Side-chain edits in a minibinder for an Alphaproteobacteria restriction endonuclease

The target is a restriction endonuclease from Alphaproteobacteria.

Target sequence: MLDDENRRLIMDRLGGAVDDLVADLYSDTAGGVSVVQEAEITSRLCQRLEDRLDNSPAGEYVFRVIAQSLPDRGPNSMEKLFGADLFLSISLDGADGFDKGIFIQAKYDRNINRTELKDACRRMEAIAERQGVYVWVYEPDGVKVLSSHQVSQMKQNSLTGIQPRTMTGFTGRIVDCYAGSRAWGIPSTGDRRKLVAERLLEARASNLLDIKLKKDRG

Starting minibinder sequence: SLRAQVDAALEALADYAAEAKRLLASSGGAGAAQLRKELDDKEIRMIKHLRYLITRYREERRRNGEH

Predicted structure:
Amino acid sequence: MLDDENRRLIMDRLGGAVDDLVADLYSDTAGGVSVVQEAEITSRLCQRLEDRLDNSPAGEYVFRVIAQSLPDRGPNSMEKLFGADLFLSISLDGADGFDKGIFIQAKYDRNINRTELKDACRRMEAIAERQGVYVWVYEPDGVKVLSSHQVSQMKQNSLTGIQPRTMTGFTGRIVDCYAGSRAWGIPSTGDRRKLVAERLLEARASNLLDIKLKKDRG
Amino acid sequence: SLRAQVDAALEALADYAAEAKRLLASSGGAGAAQLRKELDDKEIRMIKHLRYLITRYREERRRNGEH
Repeated sequence: MLDDENRRLIMDRLGGAVDDLVADLYSDTAGGVSVVQEAEITSRLCQRLEDRLDNSPAGEYVFRVIAQSLPDRGPNSMEKLFGADLFLSISLDGADGFDKGIFIQAKYDRNINRTELKDACRRMEAIAERQGVYVWVYEPDGVKVLSSHQVSQMKQNSLTGIQPRTMTGFTGRIVDCYAGSRAWGIPSTGDRRKLVAERLLEARASNLLDIKLKKDRG
Repeated sequence: SLRAQVDAALEALADYAAEAKRLLASSGGAGAAQLRKELDDKEIRMIKHLRYLITRYREERRRNGEH
């Protein structure tokens, strides 16, 4: 798919940015004490990722990032119908590129509830297949990523006995085509803002982060 | 159209989820766990149908030259 250099640079840039920004947000929110809803911290993360990554290079590619949340829907806003706090869309430009979507439930490490996570994964798997379903756990130094299979094996309201992936490793699974649903990807053609809005409504997620990896023009 | 079917199924599912919440709130007590299970099982079936429609819609888009 991707050559090793571009793959490594993409993994390091996206994974590093997520981990760095989560560390800041975790500190700013006192680990969730000052922000009780994961959708809110996820919205802040997505906006900061757009600010940090949009137009940033990674090898032969450049990130093109849009973050969108649903605060304009107010108290009558979209419910997490399938359980997702975040819909991650990621695309790779090129002849062997891809468009993939991933449903994500997000939790602070102190707010893990295995029954709730299992229930959310059940609904997300029903809409997106297992490979399009993940959980992000926010920790003081970054994100730990669980597959729905790992969630099904949880025995405690913590990561005890689970070996989650780092965000960098998760990015590697995406670009290697082990993670993500092709059916849920946002196409690179057409009106991007319209497609993003459509996908956010279809996914019923609180937040959407659309990441396009475009070939460098030059 | 497949797009219209997707939109209708999403609306139906959202309406169902809202009604399920209302029924659970009015049920309270001893029968709530069984009612919850039945409502959840139907919701999952509706979600799987929606997934089928979305899959067909996305495949139609690809076949029609999303160039």

Every structure and binding outcome here is a prediction from a modelled interface, and none is measured.

The first candidate makes the edit Y57→K in the binder's second helix, where the tyrosine has no consistent contact with the target. With lysine installed, the design is predicted to be a better binder than the start. K57 forms salt bridges with target E198 and E202, and the binder's R58 gains one with target D99. A flexible, positive side chain probably suits these two helical glutamates better than an uncharged ring. This candidate becomes the baseline, the best design so far, on which further edits are made.

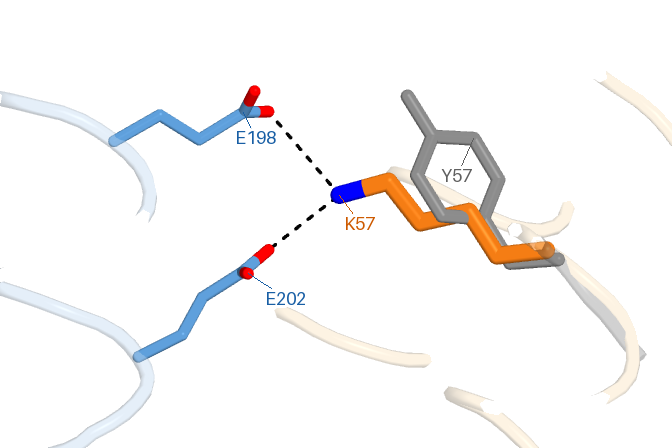
Y57→K beside target E198 and E202, with the old side chain gray, the new one orange and target residues blue. Only one of the repeated predictions is pictured each time, with dashes for its possible hydrogen bonds; the text goes by what most predictions agree on, which may be fewer bonds.

K48→L replaces a second-helix lysine that rests against target A126. With this edit, the binder is predicted to hold the target far less firmly, and K48 stays. No reliable pose emerges, so contacts cannot explain the loss. Lysine may offer a useful combination of slender stem and water-friendly tip that branched leucine lacks.

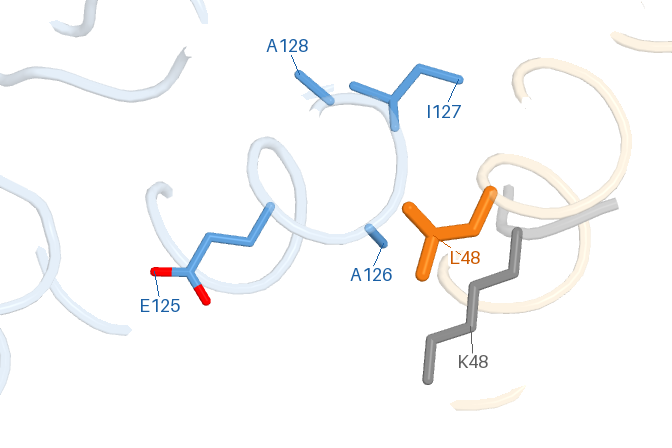
K48→L overlaid on the baseline pose, near target E125, A126, I127 and A128.

E43→L removes a second-helix glutamate that pairs with target R123. Predicted binding is about unchanged, and the baseline keeps E43. Leucine only grazes R123, and the binder's D40 also loses its salt bridge to that arginine, while binder I47 gains packing against it. Either the charge pairs contribute little or the added packing offsets their loss.

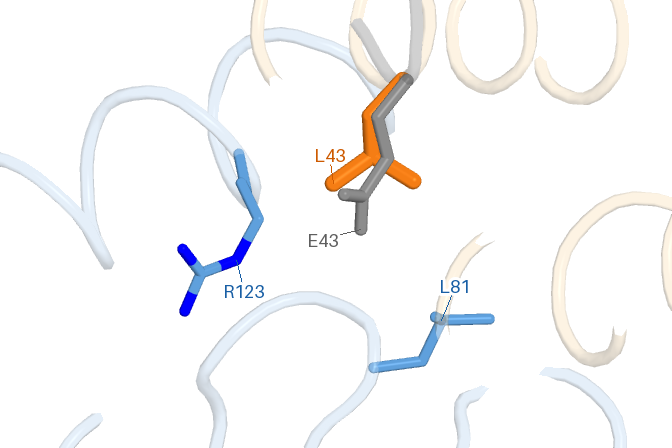
E43→L with target L81 and R123.

V6→I enlarges a first-helix valine that just brushes target E202. Taken on its own, the edit appears neutral for modelled binding and is not kept. Isoleucine makes the same marginal contact, suggesting that an extra carbon finds little to do here. Binder R3 gains contacts with target E198 and E202, but binder K57 comes near the like-charged target R199.

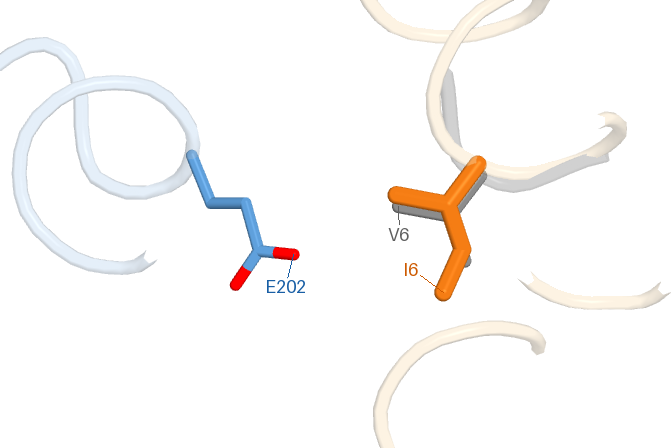
V6→I beside target E202.

L50→N changes a second-helix leucine that lies against target F82 and I127. The prediction is that binding drops sharply, so L50 stays. The variant cannot be placed on the target with confidence. Both of leucine's partners are nonpolar, and an amide between them would probably give up its hydrogen bonds to water without finding replacements.

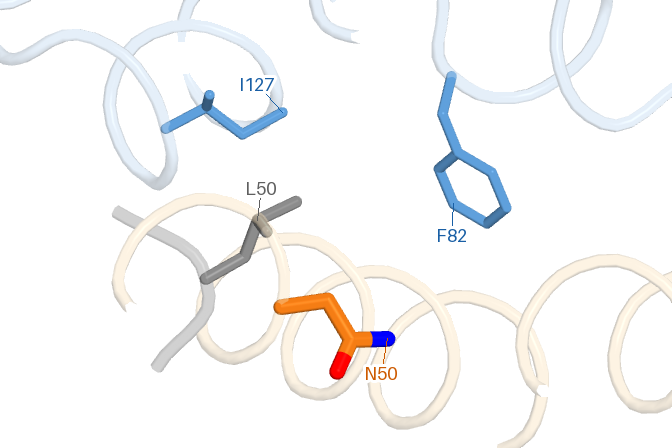
L50→N with target F82 and I127.

The next candidate combines A17→Q, R36→K and H67→N. In the first helix, A17 barely reaches target L81; in the second, R36 has no stable partner; and the terminal H67 skims target T189, G190 and L195. For this variant, predicted affinity rises, and all three edits enter the baseline. Q17 packs against target L81 and hydrogen-bonds to its backbone, K36 forms a salt bridge with target D119, and N67 only brushes target T189. Binder D40 also switches from target R123 to R122, while binder E43 and I47 settle against R123. The new polar contacts are plausible contributors, but the gain cannot be assigned to one edit.

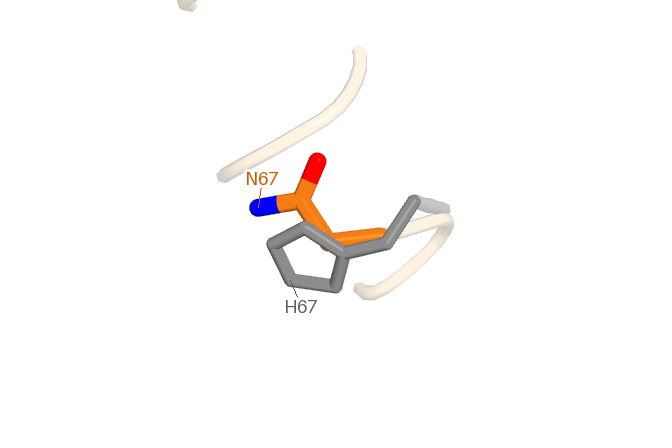
H67→N, with the old binder overlaid on the new pose and no target residue near enough to draw.

L13→F puts a ring in place of a first-helix leucine that touches target loop residues L81 and F82. With phenylalanine installed, the design is expected to be a poorer binder, and L13 stays. The ring keeps both partners, but binder L50 loses its contact with target I127. Extra bulk here may disturb the fit of the neighbouring helix.

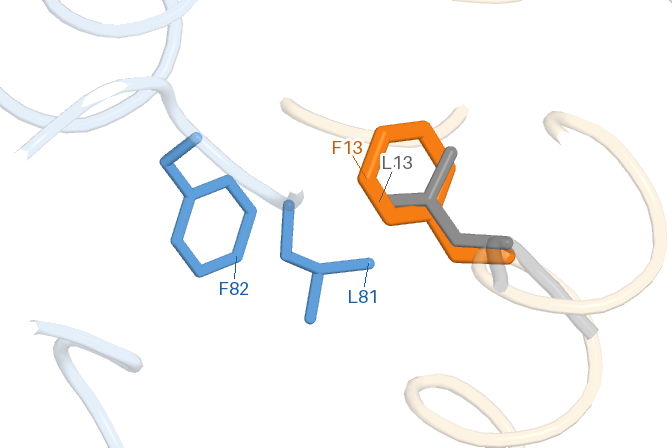
L13→F against target L81 and F82.

L10→Q, I47→D and I54→L come together. First-helix L10 contacts target L81 and R204. In the second helix, I47 sits among target F82, R123, A126 and I127, and I54 meets target W184. With these edits, the binder is predicted to grip much less firmly, and none is kept. There is no dependable pose to inspect. A carboxylate in the largely nonpolar surroundings of position 47 is a likely cost, though the other edits may share the blame.

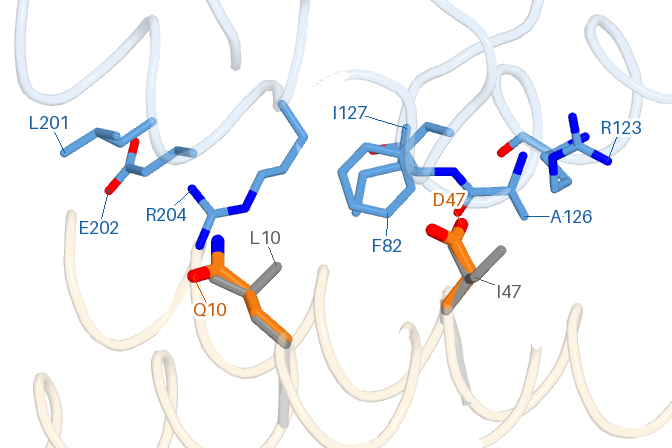
I47→D and L10→Q overlaid on the baseline pose, with target F82, R123, A126, I127, L201, E202 and R204.

Another candidate joins E11→L, D40→E and I47→V. First-helix E11 has no lasting target contact, second-helix D40 pairs with target R122, and I47 fills the patch around target F82 and I127. The computed call is binding greatly weakened relative to the baseline, which stands. Neither L11 nor E40 engages the target steadily. V47 keeps target A126 and I127 but loses F82 and R123, and binder L10, E43 and I44 each lose packing too. Valine may be too short to span the patch, although its effect is not isolated.

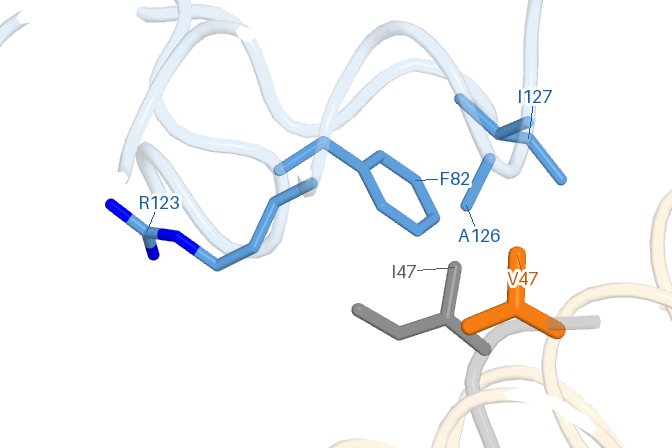
I47→V among target F82, R123, A126 and I127.

Q17→L replaces the glutamine that packs against target L81 and bonds to its backbone. By itself, the edit appears to disfavor binding strongly in the model, so Q17 stays. Leucine still touches L81 but cannot make the hydrogen bond, and a new bond from binder R51 to the backbone of target A126 does not compensate. This suggests that the amide matters because it satisfies a backbone group in the target's loop.

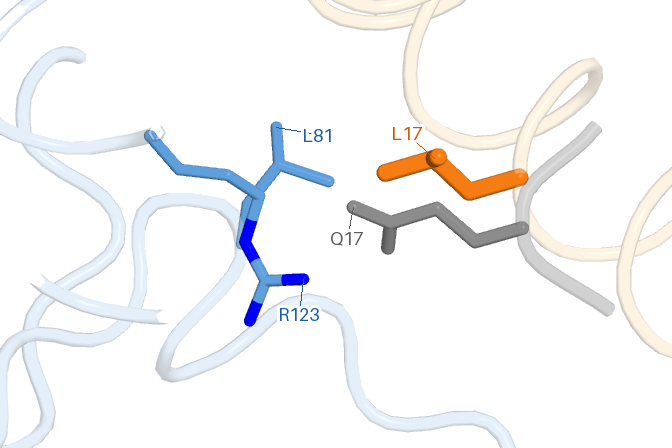
Q17→L near target L81 and R123.

K36→V, I47→F and R61→K all fall in the second helix. K36 pairs with target D119, I47 occupies the patch beside target F82, and R61 pairs with target E198. The modelled call is that binding is far down, and the baseline is retained. No trustworthy pose results. Phenylalanine could overcrowd the space that isoleucine fits, but this cannot be separated from removing the charge at 36 or shortening the side chain at 61.

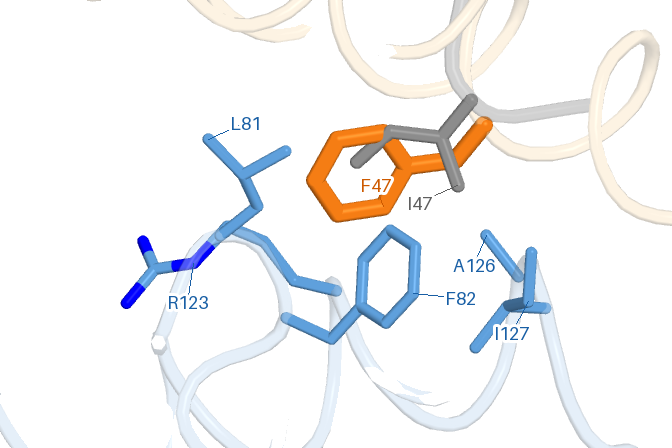
I47→F with target L81, F82, R123, A126 and I127.

L50→R returns to the leucine lying on target F82 and I127, this time with a long, charged replacement. For this variant, predicted affinity falls steeply, and L50 again stays. As with asparagine, the model finds no convincing placement. Both results point to a site that needs a nonpolar side chain, and arginine's size may add to the cost.

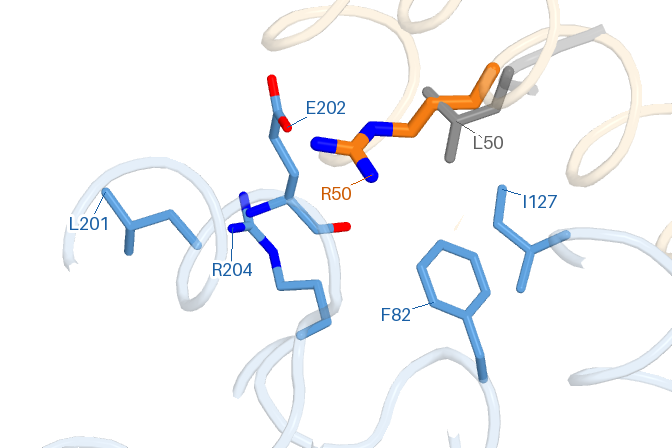
L50→R overlaid on the baseline pose, with target F82, I127, L201, E202 and R204.

Q17→V, I44→V and N67→S are tried as a set. Q17 bonds to the backbone of target L81, second-helix I44 leans on target R122 and A126, and N67 grazes target T189. With these installed, the design is predicted to be an inferior binder and is set aside. V17 touches L81 without the hydrogen bond, while V44 and S67 make no steady contact. The missing bond and reduced packing probably both matter. The drop is smaller than for Q17→L alone, perhaps because binder R3 and V6 gain contacts with target E198 and E202, respectively.

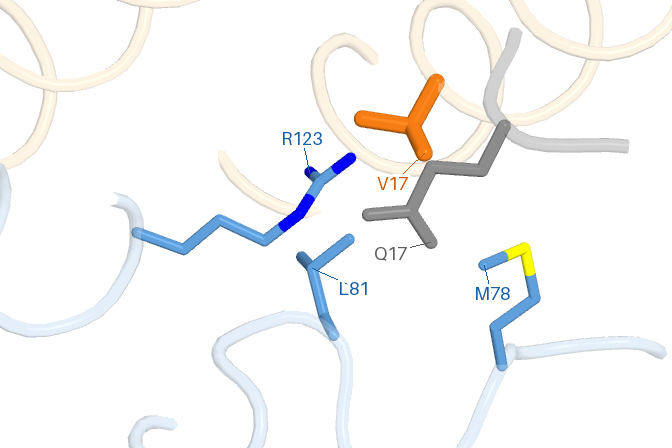
Q17→V near target M78, L81 and R123.

L10→E, D40→S and E43→L alter both helices. L10 rests on target L81 and R204, D40 pairs with target R122, and E43 lies along target R123. With these edits, the binder is expected to hold the target far more weakly, and none is carried forward. The pose is too uncertain to read. Since E43→L alone is about neutral on an earlier baseline, suspicion falls more on placing a charge beside target L81 at binder position 10, though that edit is not tested alone.

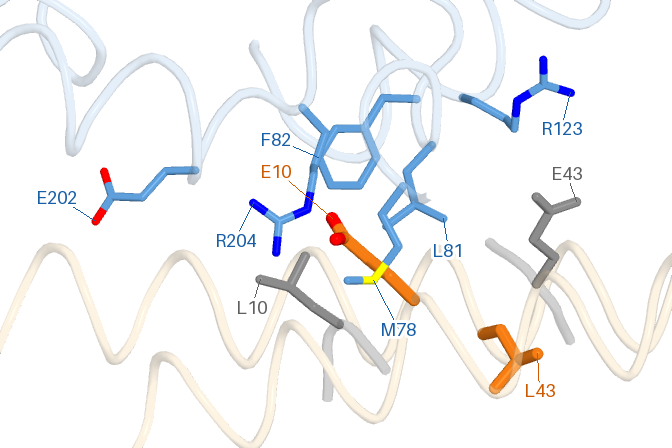
L10→E and E43→L overlaid on the baseline pose, with target M78, L81, F82, R123, E202 and R204.

R58→W exchanges a second-helix arginine that rests against target A183. Predicted binding is greatly improved, and this candidate becomes the baseline. Tryptophan packs against target P187, L195, E198, R199 and E202 and hydrogen-bonds to E202. Around it, binder I54 gains contact with target E202, binder R61 with target L195, and binder R62 forms a salt bridge with target D99. The broad indole probably works by covering proline, leucine and the carbon stems of charged residues while its NH supplies a polar partner.

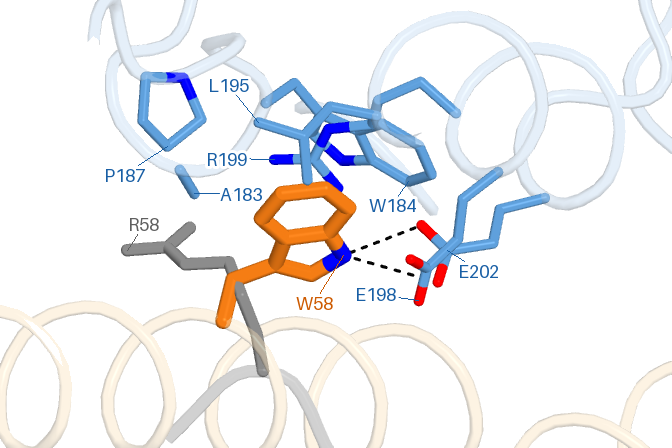
R58→W with target A183, W184, P187, L195, E198, R199 and E202.

D40→Q removes the charge from an aspartate that both packs against target R122 and forms a salt bridge with it. Taken alone, the edit appears neutral for predicted binding, and D40 stays. Glutamine only skims target D119 and R122. The salt bridge therefore seems dispensable here, perhaps because water competes well for both charges.

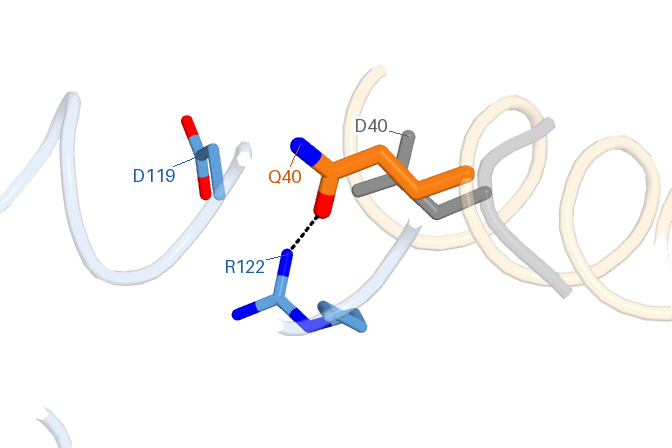
D40→Q near target D119 and R122.

R61→Y replaces a second-helix arginine that touches target L195 and pairs with target E198. The computed call is that binding is roughly flat, so the baseline keeps R61. Tyrosine packs against E198 and hydrogen-bonds to it, while binder I54 loses its contact with target E202. One set of interactions seems to be traded for another of similar worth.

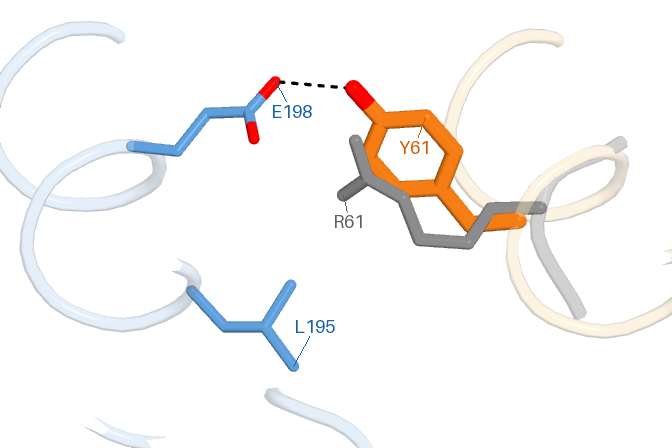
R61→Y beside target L195 and E198.

The best design overall is the R58→W candidate, which also carries A17→Q, R36→K, Y57→K and H67→N. Its predicted binding is far better than that of the start, and its interface is modelled with confidence.

Final sequence: SLRAQVDAALEALADYQAEAKRLLASSGGAGAAQLKKELDDKEIRMIKHLRYLITRKWEERRRNGEN

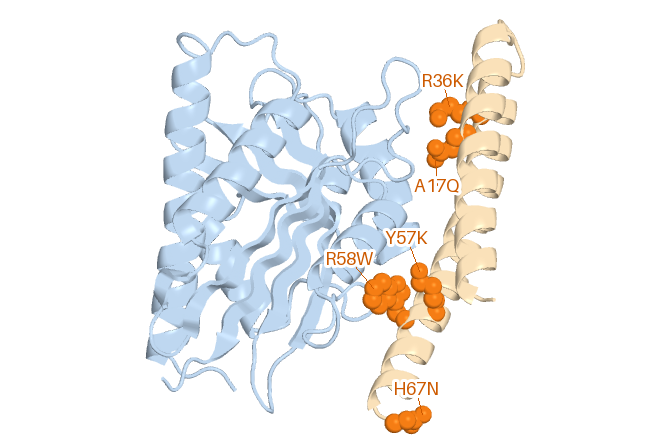
The final complex, with the target pale blue, the binder pale orange and side chains that differ from the start as orange spheres.

The predictions favor a binder that covers target L81, F82, A126 and I127 with closely fitted aliphatic side chains: leucine at binder positions 13 and 50 and isoleucine at 47. They disfavor polar or charged residues at 50 and a phenylalanine at 13. Every candidate that makes 47 charged, smaller or aromatic fares far worse, although always alongside other edits, and support for binder L10, I44 and I54 is similarly indirect. Beside this core, the predictions favor glutamine at 17, bonding to the backbone of target L81, and lysine at 48. Leucine is best avoided at both.

At the target helix bearing L195, E198 and E202, the predictions favor a positive side chain at binder position 57 to meet the glutamates, and tryptophan at 58 for broad packing with a hydrogen bond. Binder positions 6, 40, 43 and 61 accept the single edits tried with little predicted change, so their contacts appear to matter less than the nonpolar core, the amide at 17 and the pair at 57 and 58.